# Mutating a minibinder against a histidine phosphatase family protein

The binder covers a surface made mostly of strands and loops, where hydrophobic side chains lie among polar and charged ones. This surface belongs to a histidine phosphatase family protein from Alteromonadales, and the sequence shown may be one domain of it.

Target: MKTFKQSLLTACLFLGAAQTAMATCLPEKIYLTRHAEKLIEQGNRDPDLSAKGQARAKRIAEMFENIKVDHLLATPYKRTQQTLMPLGKAKNLEITEYDPRKGREFVEQLKNDYCKQTLVVSGHSNTVPNMLQALGIMFEVKVGGYTFKHQPSIILSEEEFGQLFAVSFNQGKPVLEVLSSNG

The starting design is a 64-residue minibinder with two strands followed by two helices.

Starting binder: QIEIRYPGGKIFLGQSISEEDEKQLIEMLKEYERLYEQGSSESAKELEEIEEKIQKFLEKISNP

Modelled complex:
Amino acid sequence: MKTFKQSLLTACLFLGAAQTAMATCLPEKIYLTRHAEKLIEQGNRDPDLSAKGQARAKRIAEMFENIKVDHLLATPYKRTQQTLMPLGKAKNLEITEYDPRKGREFVEQLKNDYCKQTLVVSGHSNTVPNMLQALGIMFEVKVGGYTFKHQPSIILSEEEFGQLFAVSFNQGKPVLEVLSSNG
Amino acid sequence: QIEIRYPGGKIFLGQSISEEDEKQLIEMLKEYERLYEQGSSESAKELEEIEEKIQKFLEKISNP
Repeated sequence: MKTFKQSLLTACLFLGAAQTAMATCLPEKIYLTRHAEKLIEQGNRDPDLSAKGQARAKRIAEMFENIKVDHLLATPYKRTQQTLMPLGKAKNLEITEYDPRKGREFVEQLKNDYCKQTLVVSGHSNTVPNMLQALGIMFEVKVGGYTFKHQPSIILSEEEFGQLFAVSFNQGKPVLEVLSSNG
Repeated sequence: QIEIRYPGGKIFLGQSISEEDEKQLIEMLKEYERLYEQGSSESAKELEEIEEKIQKFLEKISNP
């Protein structure tokens, strides 16, 4: 009886301590943006940013002038990388590539590998909303007086380049603020 | 008008849409929500199919 009681108490304490020690450490802030405006060039699948897109990329860098940034992440496309290049220059940061086809895996990596860090991620009209949903941001869609609480993946309009989605965590729960790069 | 809402604010998806397109989108979203609420393995295939239809529709009305 004495040995059994001591073993149970020891096991409970170890389990409790292990759970407390393994508390998740989340990023400080994750900023997500669609790539800025690109050139429209027939037959070019990976065009450079347009002049308008270059101006937006510079405005994005200015938005971070007084904000700490630890990592820049973009897909293997010029438009997503060039959107972050002015910020990368301003912060002396290289751009890390990620695979846009593995968005859920990428979001889990962001949550697990970047404790207390500030990240800026450039993506695409469909991948940015999918990553926000994977981060746990819950969207409602309102159309013609109807509200839909369970909806499919969202796609940003091809004409909407100016949203910068800032995700932070309050007691483990994601909180979204939407900023504008429209100057 | 399509309005996307999140805790703390809202954003809009695209400009105005025609009354006919709005009705069509509402019908597809109702069907999606119905299938989602069923939550069965049988509705999972139907859910994927309607999701693809909605995505293609949203691309069409956003980039005519």

All structures and outcomes here are computed, and none comes from a binding experiment. Each variant is compared with the parent sequence, meaning the best design so far. Residues numbered above 100 are the target's, and all others named are the binder's.

## 1. P7R, L25Y, P64H

What happens when two loop prolines are replaced and L25, in the first helix, becomes tyrosine?

Prediction: This variant is a far better predicted binder and becomes the parent sequence. Y25 rests against target V143, as leucine did. R7 grazes target P174 and V175, whereas proline grazed M138, and position 64 makes no lasting contact either way. The larger ring may cover V143 better, but the three mutations' effects cannot be separated.

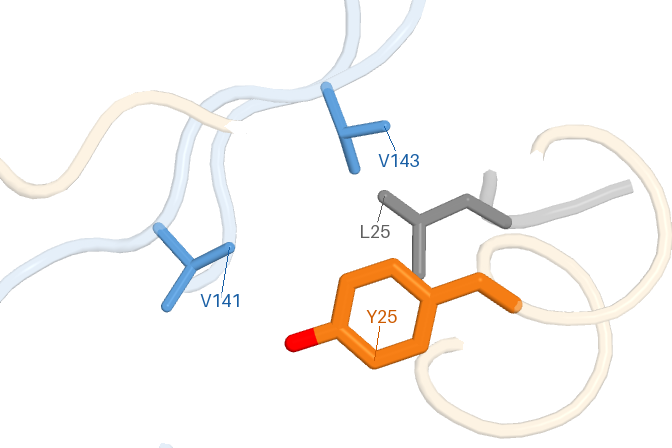
L25Y beside target V141 and V143, with the old side chain gray, the new one orange and target residues blue. Here and below, any dashes link polar atoms that lie close in one sampled model; only those that persist from model to model count as bonds in the text.

## 2. K10R, G14A, Y25I

How does isoleucine at position 25 fare alongside small changes in a loop and the second strand?

Prediction: Predicted affinity is much lower, so the parent sequence stays. I25 only skims target V143, A14 loses glycine's faint contact with S157, and position 10 remains off the interface. A shorter, branched side chain may reach V143 poorly, although the other mutations could contribute.

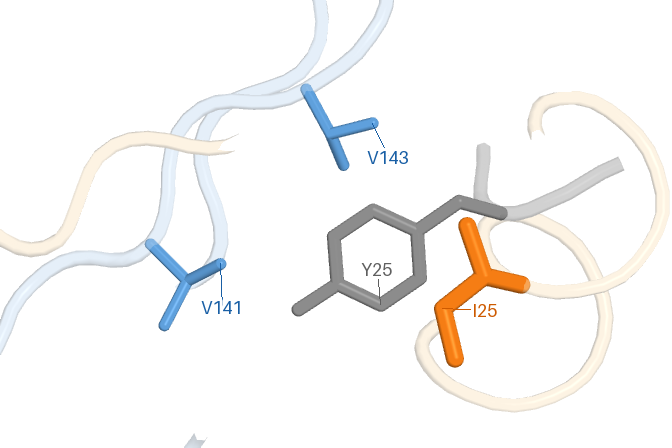
Y25I near target V141 and V143.

## 3. Y6D, Q15V, E59N

What follows from aspartate in the first strand, valine in the second and asparagine in the second helix?

Prediction: The combination is expected to reduce affinity and is dropped. Y6 lay against target I137, F139 and L176 and hydrogen-bonded to the L176 backbone, whereas D6 keeps only the packing with L176. V15 settles against I155 and S157, N59 stays peripheral, and the whole binder shifts. A charge probably suits the hydrophobic patch around position 6 poorly.

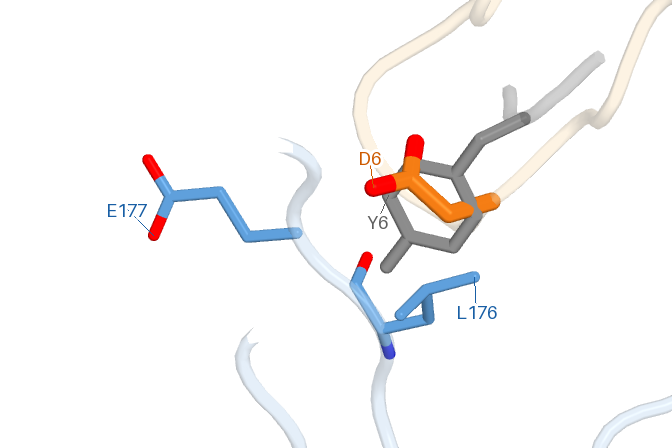
Y6D near target L176 and E177, with the old binder laid onto the new pose.

## 4. L13T

What does a smaller, polar residue do at this second-strand position?

Prediction: L13T is predicted to boost binding and is carried forward. Leucine only brushed target S157 and E160. T13 forms a backbone-to-backbone hydrogen bond with S157, and its backbone also bonds to E160. Threonine favors extended conformations, which may help align the strand with this polar loop.

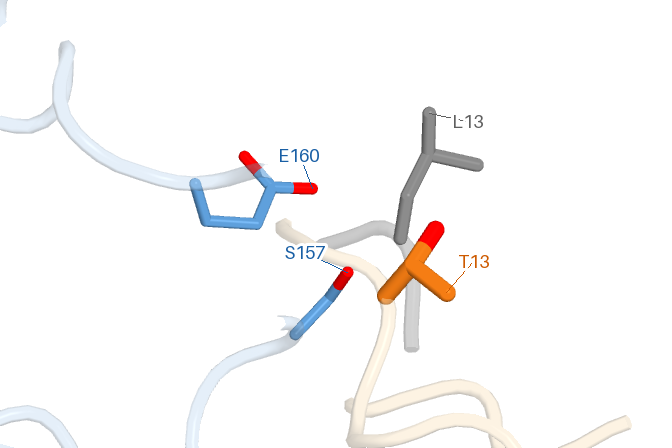
L13T beside target S157 and E160.

## 5. Q1M, R5Y, Y6L

What if the first strand carries tyrosine at position 5 and leucine at 6, with methionine starting the chain?

Prediction: The result is a much poorer predicted binder and is set aside. L6 still contacts target I137, F139 and L176 and adds F165, but lacks tyrosine's hydrogen bond. Y5 preserves the backbone pairing with E140, and M1 remains marginal. Binder T13 and E33 each lose a hydrogen bond, so several causes are possible.

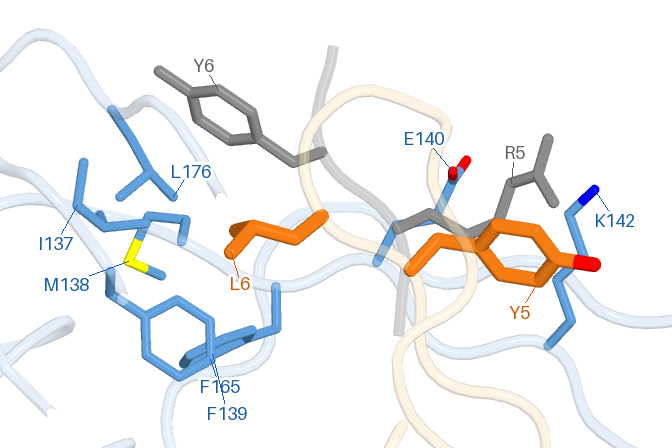
Y6L and R5Y among target I137, F139, E140, K142, F165 and L176.

## 6. Q15M, E22Q, Y32S

How does the binder respond to methionine in the second strand and two mutations in the first helix?

Prediction: Predicted affinity is about the same, and the parent sequence is retained. S32 gives up tyrosine's contacts with target H150, Q151 and P152. M15 touches I155 without the former backbone pairing, while Q22 still meets V143. New contacts, including a hydrogen bond from binder Y25 to the S153 backbone, may compensate.

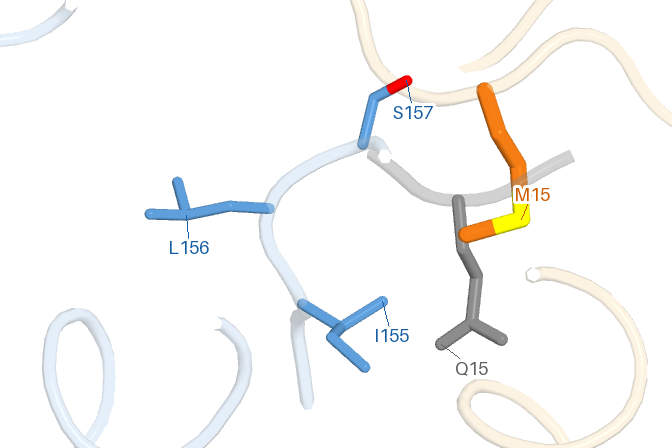
Q15M beside target I155, L156 and S157.

## 7. F12I, T13S, Q15I

What comes of three mutations within the second strand?

Prediction: Together they are predicted to be harmless but bring no gain, and are not kept. I12 holds target F139 and F165, loses I154 and L156, and adds a backbone hydrogen bond to Q163. S13 bonds to S157 but not E160, and I15 trades backbone pairing with I155 for added packing against S157. These exchanges may roughly cancel.

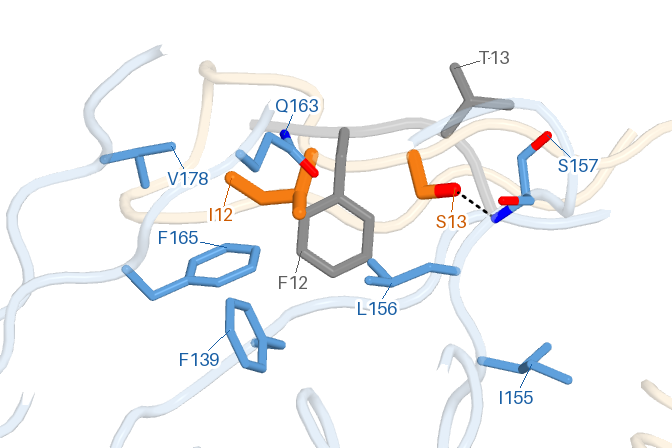
F12I and T13S near target F139, L156, S157, Q163 and F165.

## 8. S62T

Does an extra methyl group in the binder's tail matter?

Prediction: Predicted binding is essentially unchanged, so serine stays. S62 leaned on target I155, while T62 only grazes I155 and E158. This loop contact appears to contribute little.

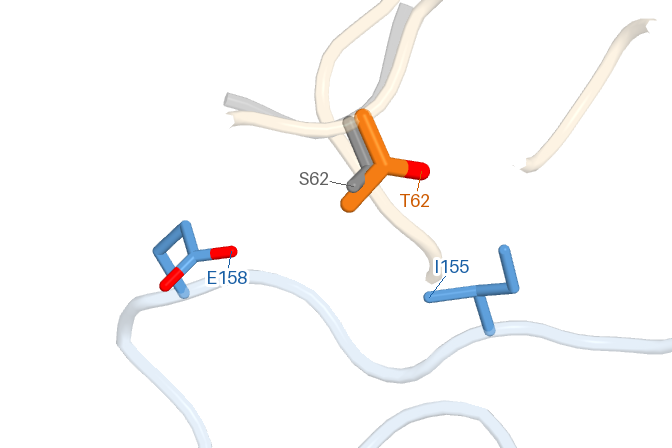
S62T near target I155 and E158.

## 9. Y6L

What does leucine at position 6 do on its own?

Prediction: Y6L is predicted to be very harmful and is rejected. Leucine retains target F139 and L176 but loses I137 and the hydrogen bond to the L176 backbone. Binder I11, F12 and T13 lose contacts too, suggesting that the broad aromatic ring helps seat both strands.

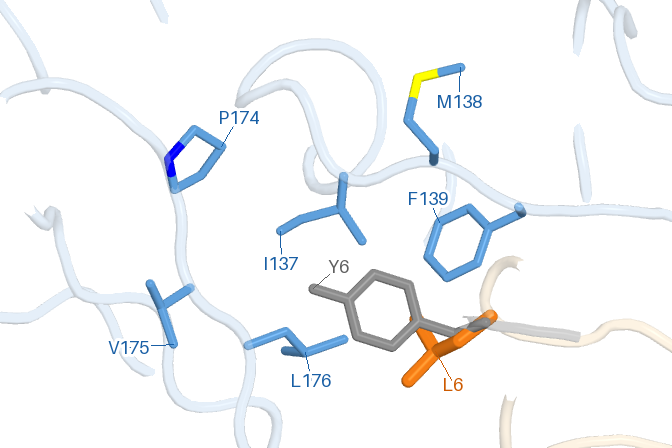
Y6L beside target I137, F139 and L176.

## 10. Y6L, T13S, I26V

What happens when Y6L comes with smaller residues at positions 13 and 26?

Prediction: This set is predicted to diminish binding, and the parent sequence stands. L6 again misses target I137, S13 loses threonine's hydrogen bonds, and V26 keeps V143 and Y146. New backbone pairing between binder R7 and target M138 might explain why the drop is milder than with Y6L alone.

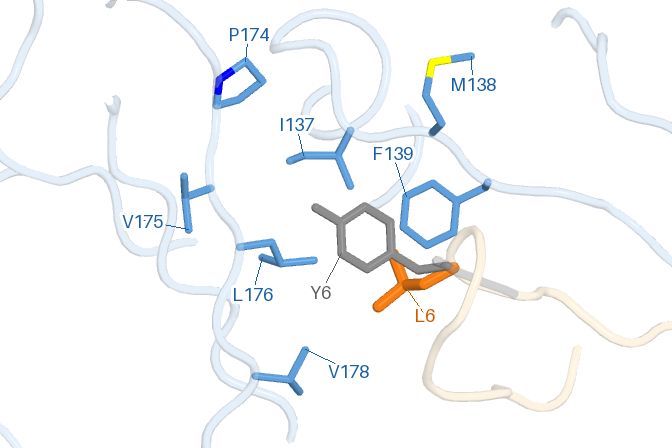
Y6L near target I137, M138, F139, L176 and V178.

## 11. Y6S

How does serine, with a hydroxyl but no ring, compare with Y6?

Prediction: Predicted affinity is far lower, so tyrosine remains. S6 contacts only target F139, giving up I137, L176 and the hydrogen bond. It is probably too short to span this hydrophobic patch.

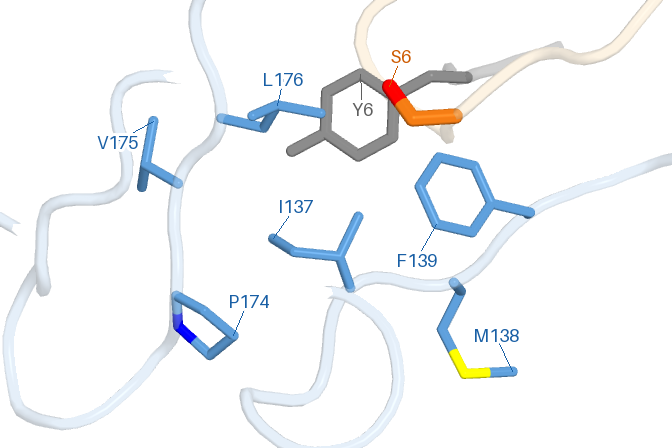
Y6S beside target I137, F139 and L176.

## 12. Q1A, R7F, E59V

What is the effect of making three peripheral residues nonpolar?

Prediction: The variant is a poorer predicted binder and is discarded. F7 loses arginine's light touch on target V175, while A1 and V59 remain at the margins. Elsewhere, binder T13 loses its bond to E160 and S62 its packing with I155. The contacts do not reveal which mutation is responsible.

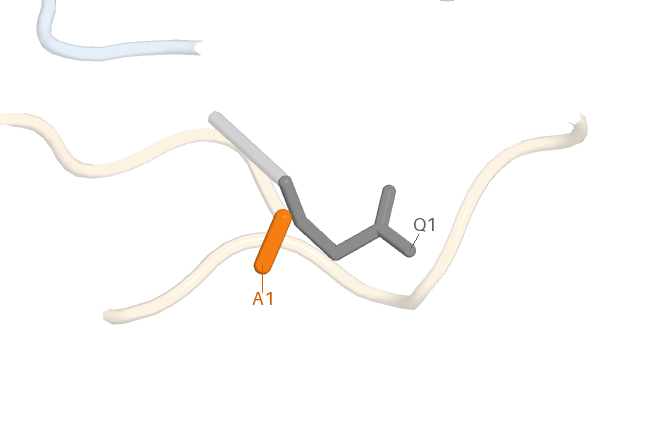
Q1A, with no target residue close enough to be drawn.

## 13. I4K

What if a hydrophobic first-strand residue becomes lysine?

Prediction: I4K is expected to leave affinity about where it was, and is not adopted. Isoleucine sat against target F139 and I154. Lysine instead forms a salt bridge with E160 and a hydrogen bond to the I155 backbone, which plausibly offset the lost packing.

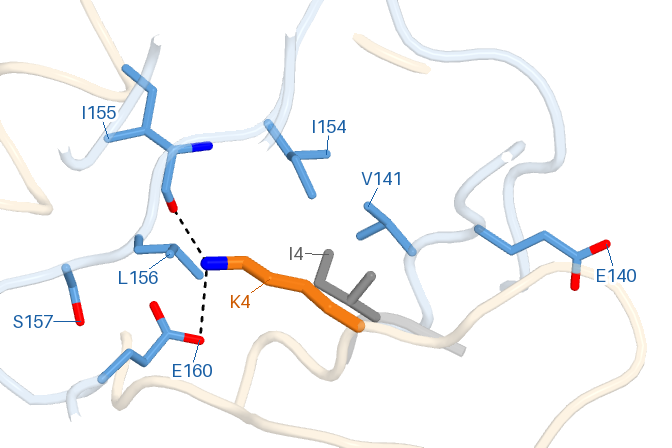
I4K near target I154, I155 and E160.

## 14. G14T, Q15I, I26V

How do two beta-branched residues in the second strand fare with valine in the first helix?

Prediction: These mutations are expected to enhance affinity, and the variant becomes the parent sequence. T14, like glycine, hardly contacts the target. I15 lies against I155 and S157 without glutamine's backbone pairing, and V26 keeps V143 and Y146. Binder R7 gains hydrogen bonds to the M138 and F139 backbones, while Y6 loses its bond to L176. Beta branching may steady the strand, but no single mutation can be credited.

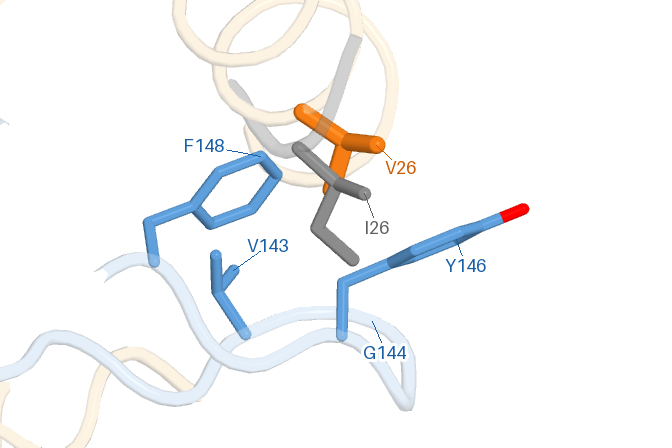
I26V beside target V143, G144, Y146 and F148.

## 15. I4V, Y6L, E46K

What results from two smaller first-strand side chains and a charge reversal in the second helix?

Prediction: The trio is predicted to diminish binding sharply and is not kept. V4 loses target V141, L6 loses I137, and position 46 has no lasting contact before or after. Y6L is the likeliest cause, given its effect alone.

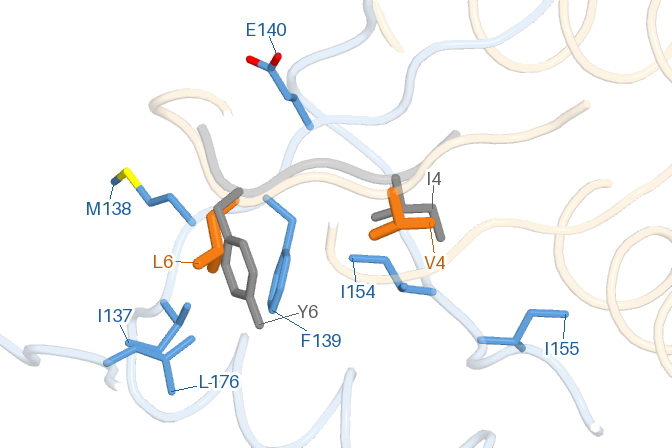
Y6L and I4V among target I137, F139, I154 and L176.

## What this target wants from a binder

Variant 14 is the best design overall and a far better predicted binder than the start. It carries P7R, L13T, G14T, Q15I, L25Y, I26V and P64H, and its interface is modelled with confidence.

Final binder: QIEIRYRGGKIFTTISISEEDEKQYVEMLKEYERLYEQGSSESAKELEEIEEKIQKFLEKISNH

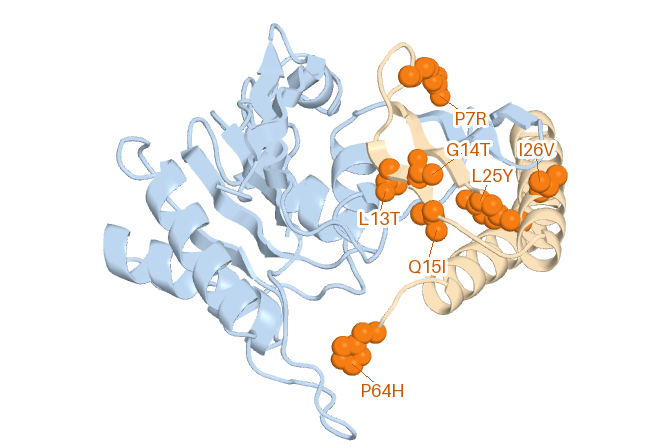
The final complex, with the target pale blue, the binder pale orange and side chains that differ from the start as orange spheres.

The predictions favor a first strand and adjoining loop that pair with the target backbone at M138, E140 and K142, while binder I4, Y6 and F12 gather around target F139. The clearest side-chain preferences are tyrosine at position 6, apparently more for its ring than its hydrogen bond, and threonine over leucine at 13, beside target S157 and E160.

In the first helix, Y25, V26 and L29 offer aromatic and aliphatic surfaces to target V143, Y146 and F148. Tyrosine at 25, arginine at 7 and beta-branched residues at 14 and 15 appear favorable, though only in combinations. Position 4 tolerates a lysine that finds polar partners, and position 62 accepts threonine. Above all, the predictions argue against replacing Y6 with a smaller side chain, whether aliphatic, polar or acidic.